The target is a ParB/Sulfiredoxin domain-containing protein from Pseudomonas: MEHGYQIALRPICEVLQSEQVDPVNVTMLRESIIRAGHWLEPIIVERSQGIVMDGNHRFNAALQLGLKRVPCIQLDYTDPRVCVRHWQTGQAFEVARIFTTIARGEIFPYKTTRHAFDPALPVVAIPLEHLYA

The starting binder is a nanobody, numbered sequentially along its chain: QVQLQESGGGLVQAGSSLRLACAATGSLSGFRYIGWYRQAPGKQRGMVAIIANDGVTHYADSVKGRFTISRDNAKNTVYLQMNSLKPEDTATYYCHARDGNGGSSDVFGDQYWGQGTQVTVSS

In silico complex, binder last:
Amino acid sequence: MEHGYQIALRPICEVLQSEQVDPVNVTMLRESIIRAGHWLEPIIVERSQGIVMDGNHRFNAALQLGLKRVPCIQLDYTDPRVCVRHWQTGQAFEVARIFTTIARGEIFPYKTTRHAFDPALPVVAIPLEHLYA
Amino acid sequence: QVQLQESGGGLVQAGSSLRLACAATGSLSGFRYIGWYRQAPGKQRGMVAIIANDGVTHYADSVKGRFTISRDNAKNTVYLQMNSLKPEDTATYYCHARDGNGGSSDVFGDQYWGQGTQVTVSS
């Protein structure tokens, strides 16, 4: 099946968290990754600055695991395959606000933005040992 | 609420085959992936095989070429065909599903597990 997304292994130091996370969810997700022995769900990042679109909990789990690289899909916000809305209202979220917030060294509260992707994001199976180096 | 029910486990001789089934209450098309994990006594639970929503399959190295995962969307059932069974395959096998259309939050609470079915392979 052709989905058009490209997977890249990106150094974890180049990825910027965009929202606060629930530490309980991070712990559970980390354990799930260990049980799979593979990274299954790529982190979606904004291409130029590495701002996380989807995967803040997975990013934190990767940090806890000591991974050096993470599987990413890199998109520009102008890409028609991605759309961002306010989490609670579903109204369009102003993309410029994301860039200005991160530029100030700040991140959004948990459940502020909701990114949607069409076509659906792929599942991969990258062995964790490939991500420590 | 999704429920997963495994069947098809048992005691077999090395070299035999078994077919596990996992019946889901709900459409398989709503899962990002569904598949099988196993846990041997004293070991951590680990992935055996998964099938993604788009039909792409992934296998643990230890089972490649011997096990085949498949699905029947009309029956909401996922199968694991296990051929050339070895004593090392002895474990409780669990059906696992990850709910999921992509969003900006990766909430982990949308994972589902079956109760497990025992597979014992004697030498």

The site combines helices, loops and a short strand. The target's Leu40, Glu41 and Val123 meet the binder's CDR1 and CDR2, while its Arg35 and Ala36 lie against the framework. CDR3 reaches target Met28, Ser32, Glu41 and the stretch from Asp54 to Arg58. All the structures and binding effects here come from prediction, and none from the bench. Each step is compared with the parent sequence, the best design up to that point.

We begin with four swaps: tyrosine 33 to aspartate, arginine 98 to serine, serine 104 to alanine and phenylalanine 108 to leucine. Tyr33 packs against target Leu40, Glu41 and Val123, Arg98 pairs with target Glu41, Phe108 covers target Met28, and Ser104 is peripheral. This sequence is predicted to bind far more loosely, with no reliable pose. Removing a positive partner of Glu41 while placing an acid nearby is a plausible cause.

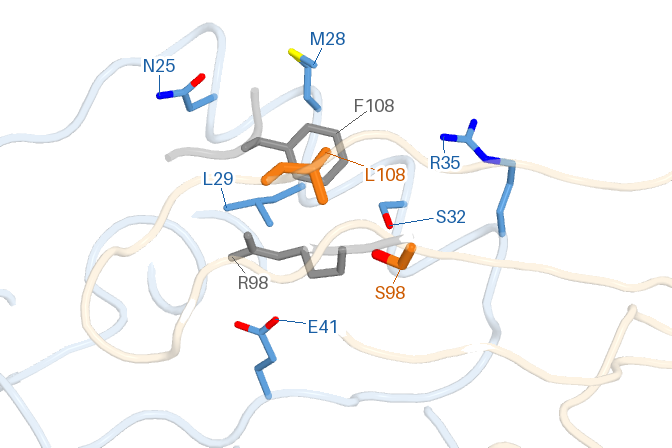
Phenylalanine 108 to leucine and arginine 98 to serine near target Met28 and Glu41, with old side chains gray, new ones orange and target residues blue. Throughout, dashed lines are the polar contacts of just the one model drawn; some don't hold up in repeat predictions, and the text doesn't count them.

Next come arginine 32 to tryptophan and aspartate 54 to asparagine. Arg32 forms a salt bridge with target Glu41 and leans on target Val123, whereas the binder's Asp54 only grazes the target's N-terminus. The variant will presumably bind much more weakly, and it has no convincing placement. I suspect the tryptophan, which is bulky and cannot replace the charge.

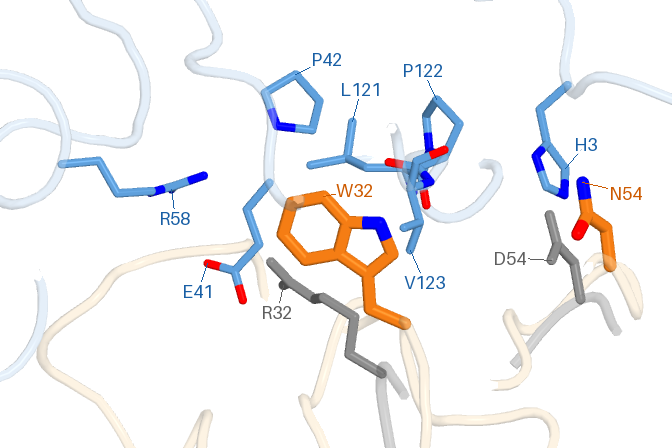
Arginine 32 to tryptophan and aspartate 54 to asparagine, with target Glu41, Arg58 and Val123.

In CDR3, serine 104 goes to leucine and serine 105 to glycine. Both serines brush target Asp54, and Ser104 also skims target Trp87 and His115. The computed verdict is an impaired binder. Leu104 finds target Ala116, but the binder's Phe108 leaves Met28, so the loop may be trading one contact for another.

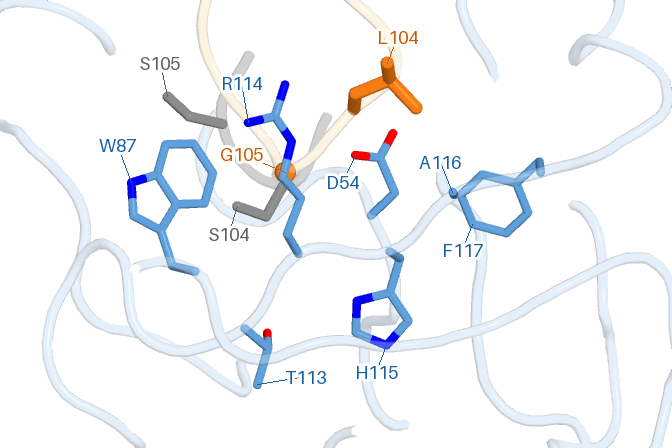
Serine 104 to leucine and serine 105 to glycine near target Asp54, Trp87 and Ala116, with the old binder laid onto the new pose.

The same loop now takes glycine 103 to glutamine, serine 104 to lysine, serine 105 to threonine and aspartate 106 to arginine. The first three touch lightly, but Asp106 hydrogen-bonds to target His57 and pairs with target Arg58. These swaps are expected to leave the nanobody far less able to bind. No trustworthy pose emerges, perhaps because Arg106 would face another arginine.

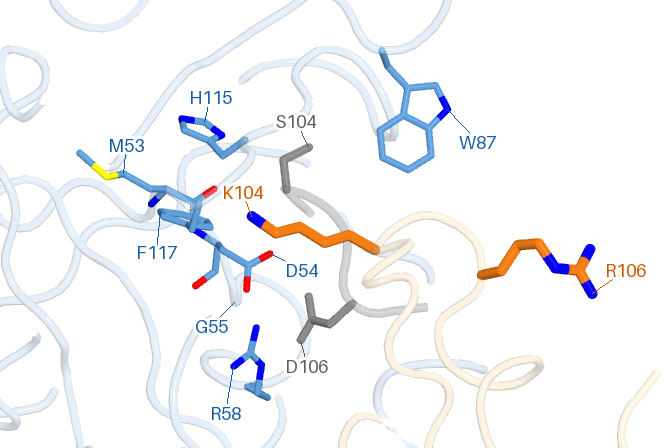
Aspartate 106 to arginine and serine 104 to lysine near target Asp54, Arg58 and His115, with the variant laid onto the earlier pose.

Then we try valine 107 to leucine and phenylalanine 108 to tyrosine. Val107 grazes target Asn25 and Tyr110, and Phe108 rests on target Met28. This binder is predicted to outbind the parent sequence and takes its place. Tyr108 packs against target Leu29, while Leu107 has no consistent contact. The aromatic ring probably suits this hydrophobic helix face, though the two swaps cannot be separated.

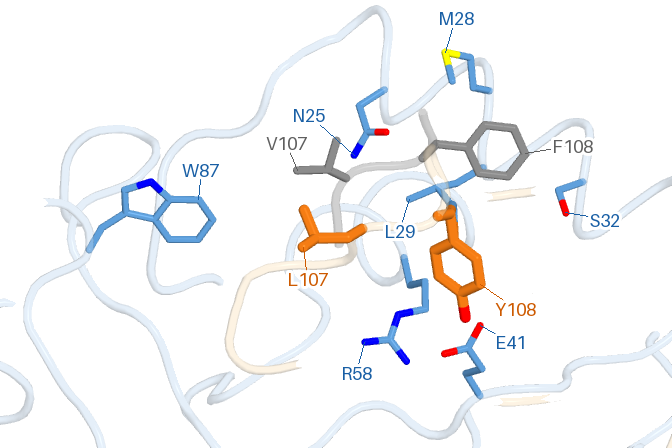
Phenylalanine 108 to tyrosine and valine 107 to leucine, with target Asn25, Met28 and Leu29.

The following step combines histidine 58 to asparagine, arginine 98 to lysine, glycine 103 to leucine and serine 105 to threonine. His58 lies along target residues 123 to 125, bonding to the Val123 backbone. Arg98 pairs with target Glu41, and the other two are marginal. Modelled binding is about as tight as before, so the parent stays. Asn58 and Lys98 preserve the hydrogen bond and salt bridge, which may explain the tolerance, and Leu103 reaches target Ala116.

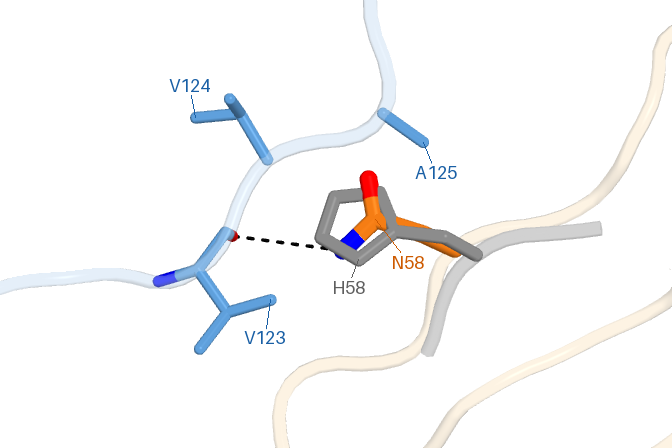
Histidine 58 to asparagine beside target Val123, Val124 and Ala125.

Now arginine 32 goes to serine, glycine 102 to serine, aspartate 106 to asparagine and tyrosine 108 to glycine. Gly102 is free, but Arg32 holds target Glu41, Asp106 bonds along target Gly55 to Arg58, and Tyr108 covers target Leu29. The variant should show far weaker binding, and the model cannot place it reliably. Two salt bridges and an aromatic ring are probably too much to lose together.

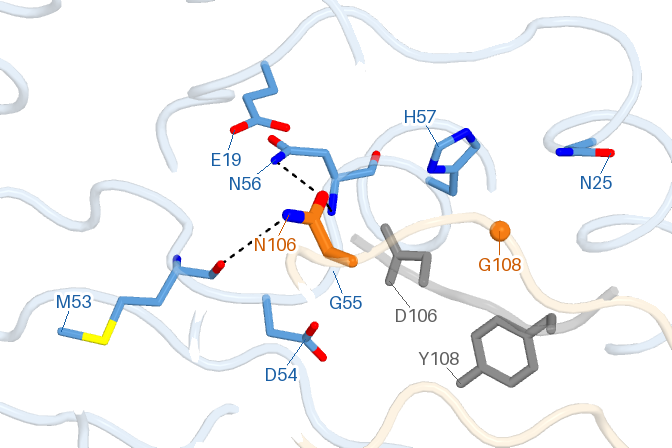
Aspartate 106 to asparagine and tyrosine 108 to glycine, with target Asn25, Gly55 and His57.

Histidine 58 to asparagine and glycine 103 to leucine return, alongside glycine 100 to aspartate and glycine 102 to lysine. His58 bonds to target Val123, while the glycines make little or no contact. The prediction is a badly impaired binder. Asn58 keeps only target Ala125, and the binder's Asp106 loses a hydrogen bond to target His57. Since the returning swaps were tolerated earlier, I suspect Asp100 or Lys102 disturbs the loop.

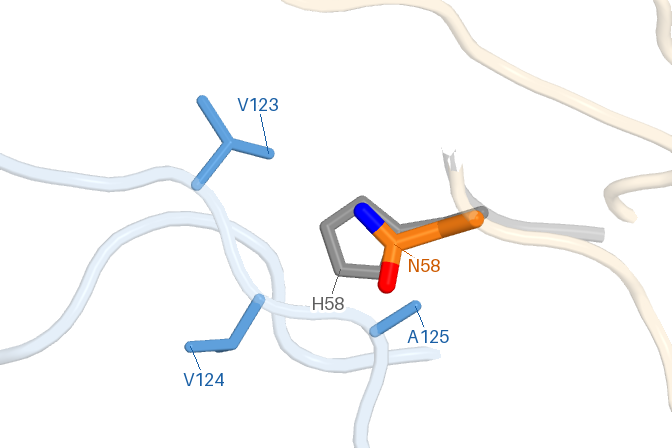
Histidine 58 to asparagine, with target Val123 through Ala125.

Another step pairs alanine 52 to asparagine with glycine 103 to glutamate. Ala52 sits against target Val123, and Gly103 skims target Asp54 and His115. The pair is predicted to leave the nanobody much less able to bind, without a credible pose. Asparagine may crowd the valine, or glutamate may be repelled by the target's Asp54.

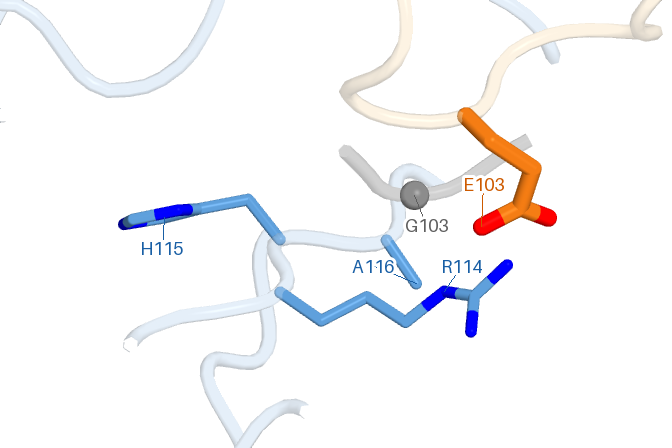
Glycine 103 to glutamate near target Arg114, His115 and Ala116.

Arginine 98 to lysine and glycine 103 to leucine are then tested by themselves, changing a partner of target Glu41 and a glancing contact with target His115. This binder is computed to match the parent, which is retained. Lys98 keeps the salt bridge and Leu103 finds no lasting contact, suggesting that either positive side chain serves at 98.

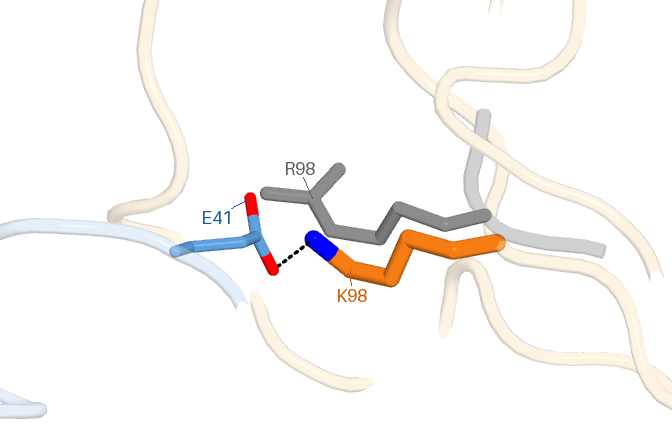
Arginine 98 to lysine beside target Glu41.

We turn to asparagine 53 to lysine and glycine 102 to histidine. Asn53 just reaches target Ala120, and Gly102 has no regular partner. The sequence is predicted to bind with much the same tightness and is not kept. Lys53 stays clear and His102 only grazes target Arg114, so little seems gained or lost.

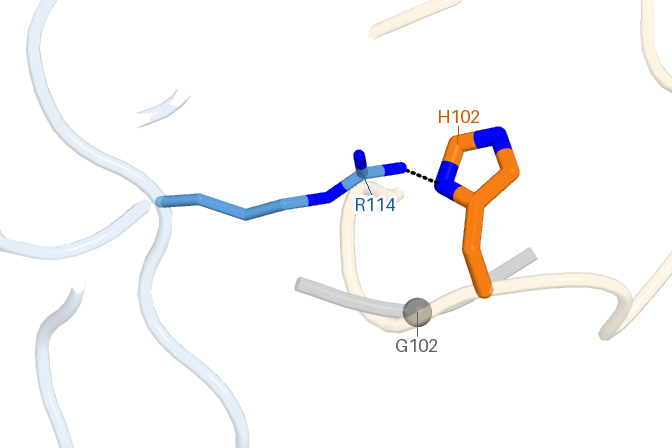
Glycine 102 to histidine near target Arg114.

In CDR1, arginine 32 goes to tyrosine and tyrosine 33 to valine. Both original residues contact target Glu41, and Tyr33 also covers target Leu40 and Val123. Binding will presumably be far weaker, and no dependable pose appears. The likely cost is a lost charge together with less hydrophobic cover.

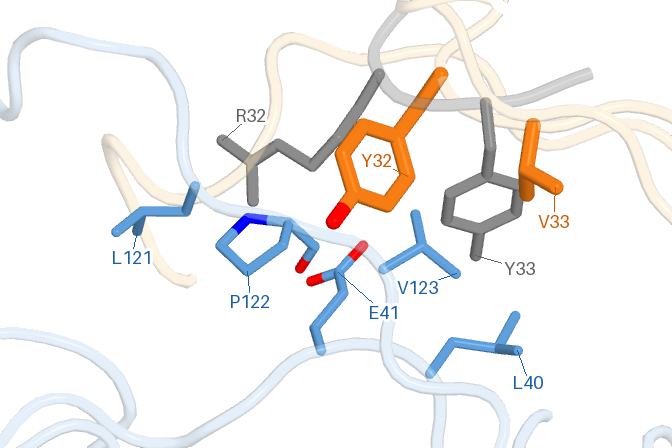
Arginine 32 to tyrosine and tyrosine 33 to valine, with target Leu40, Glu41 and Val123.

Next are histidine 58 to asparagine, aspartate 99 to glutamate, glycine 103 to glutamine and glutamine 111 to glutamate. His58 bonds to target Val123 and Gln111 to target Ser32, while Asp99 and Gly103 contribute little contact. The model judges this an improved binder, and all four swaps enter the parent sequence. Glu111 keeps the Ser32 bond and adds a salt bridge to target Arg35, and Gln103 pairs backbones with target Phe117. The binder's Arg32 also gains bonds to the backbone of target Leu121 and Pro122. The new charge pair is an attractive explanation, but it is not isolated.

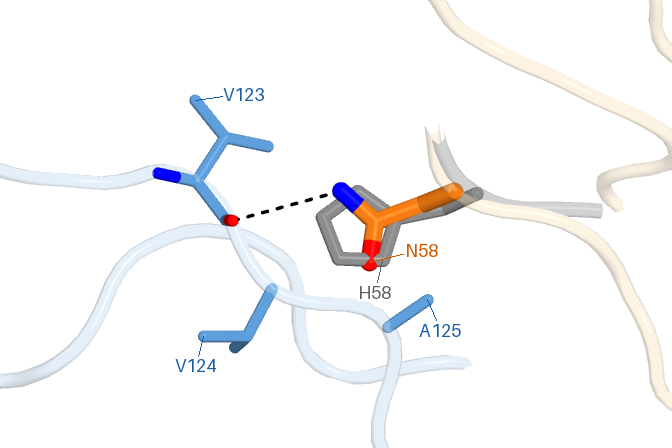
Histidine 58 to asparagine against target Val123, Val124 and Ala125.

From there we try asparagine 58 to aspartate and aspartate 106 to proline. Asn58 bonds to the backbone of target Val123, and Asp106 bonds along target Asp54 to Asn56. The variant is expected to be far less able to bind, and its placement is unresolved. Proline has no backbone NH, and aspartate lacks asparagine's side-chain donor, so either could break a hydrogen bond.

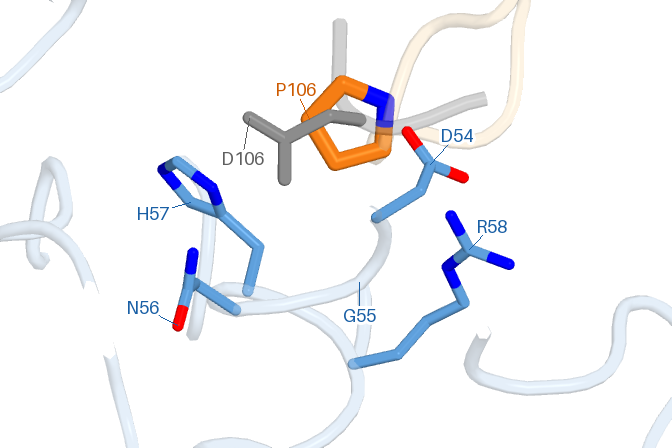
Aspartate 106 to proline beside target Asp54 through Arg58.

Valine 56 to serine and aspartate 110 to proline alter two residues without steady target contacts. This binder is predicted to outbind the parent and replaces it. Neither new residue engages the target, and the binder's Glu111 even loses its bond to target Ser32, so the contacts do not explain the gain. Proline might stiffen CDR3 usefully.

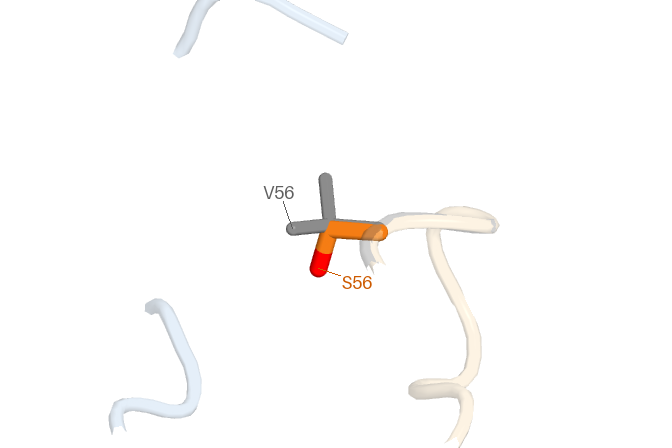
Valine 56 to serine, with no target residue close enough to draw.

Arginine 32 to tyrosine now accompanies tyrosine 108 to isoleucine. Arg32 links target Glu41 with the backbone of target Leu121 and Pro122, and Tyr108 covers target Met28 and Leu29. The sequence is modelled as binding more loosely. Tyr32 packs on Glu41 and keeps the Pro122 bond but cannot form a salt bridge, while Ile108 trades Met28 for target Asn25. Either loss could matter.

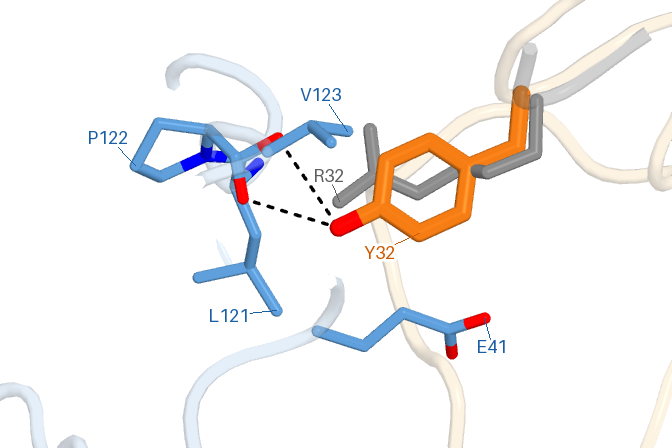
Arginine 32 to tyrosine, with target Glu41, Leu121, Pro122 and Val123.

In CDR2, asparagine 53 to arginine and threonine 57 to serine change positions that stand clear of the target. Binding will presumably be on par with the parent, which stays. The new side chains also make no persistent contact, which probably explains the indifference.

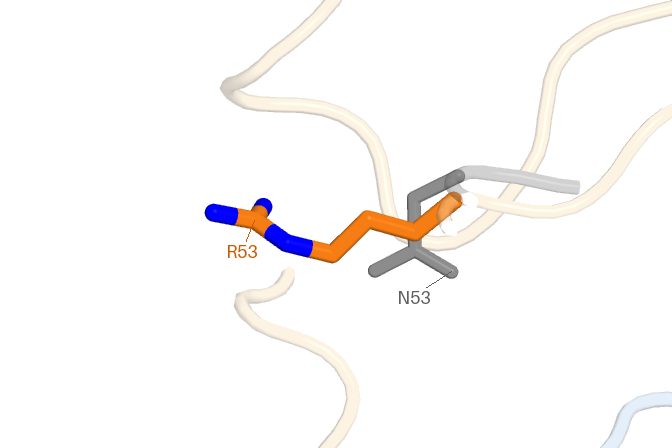
Asparagine 53 to arginine, with no target residue within drawing range.

Arginine 32 to glutamine and glutamate 111 to asparagine change the partners of target Glu41 and Arg35, respectively. The predicted result is a severely impaired binder. Gln32 hardly reaches Glu41, Asn111 disengages, and the pose shifts, losing packing on target Arg35, Ala36 and Leu40. The two salt bridges may help hold the nanobody's orientation.

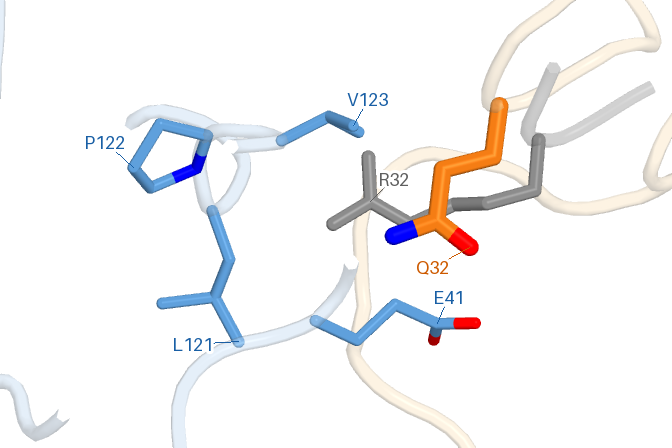
Arginine 32 to glutamine, with target Glu41, Leu121, Pro122 and Val123.

The best design carries Ser56, Asn58, Glu99, Gln103, Leu107, Tyr108, Pro110 and Glu111. It is predicted to bind far better than the starting nanobody, with a confidently modelled interface: QVQLQESGGGLVQAGSSLRLACAATGSLSGFRYIGWYRQAPGKQRGMVAIIANDGSTNYADSVKGRFTISRDNAKNTVYLQMNSLKPEDTATYYCHAREGNGQSSDLYGPEYWGQGTQVTVSS

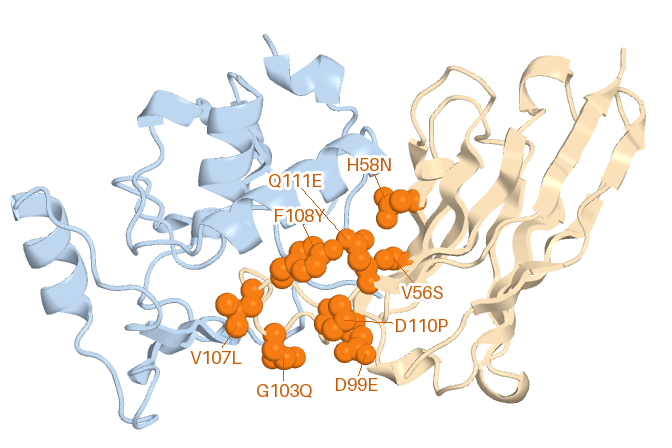
The final complex, with the target pale blue, the binder pale orange and side chains that differ from the start as orange spheres.

For this target, the predictions favor complementary charges around a hydrophobic centre. Target Glu41 is best met by the binder's Arg32 and by arginine or lysine at 98, and target Arg35 by glutamate at 111. In the centre, the binder's Tyr33 and Ile50 cover target Leu40, its Tyr37 and Met47 cover target Ala36, and a small Ala52 fits against target Val123. Histidine or asparagine at binder position 58 supplies a hydrogen bond to that valine's backbone.

In CDR3, the models favor an aromatic residue at 108 over target Met28 and Leu29, with Leu107 against target Trp87. They also favor small polar residues at 104 to 106, especially Asp106, bonding along target Asp54 to Arg58. Binder positions 53 and 57 appear tolerant. The swaps to avoid are those that remove the charge at 32, shrink Tyr33, replace Asp106 or take the ring from 108. Every variant with one of these is predicted to bind worse, although each also carries other swaps.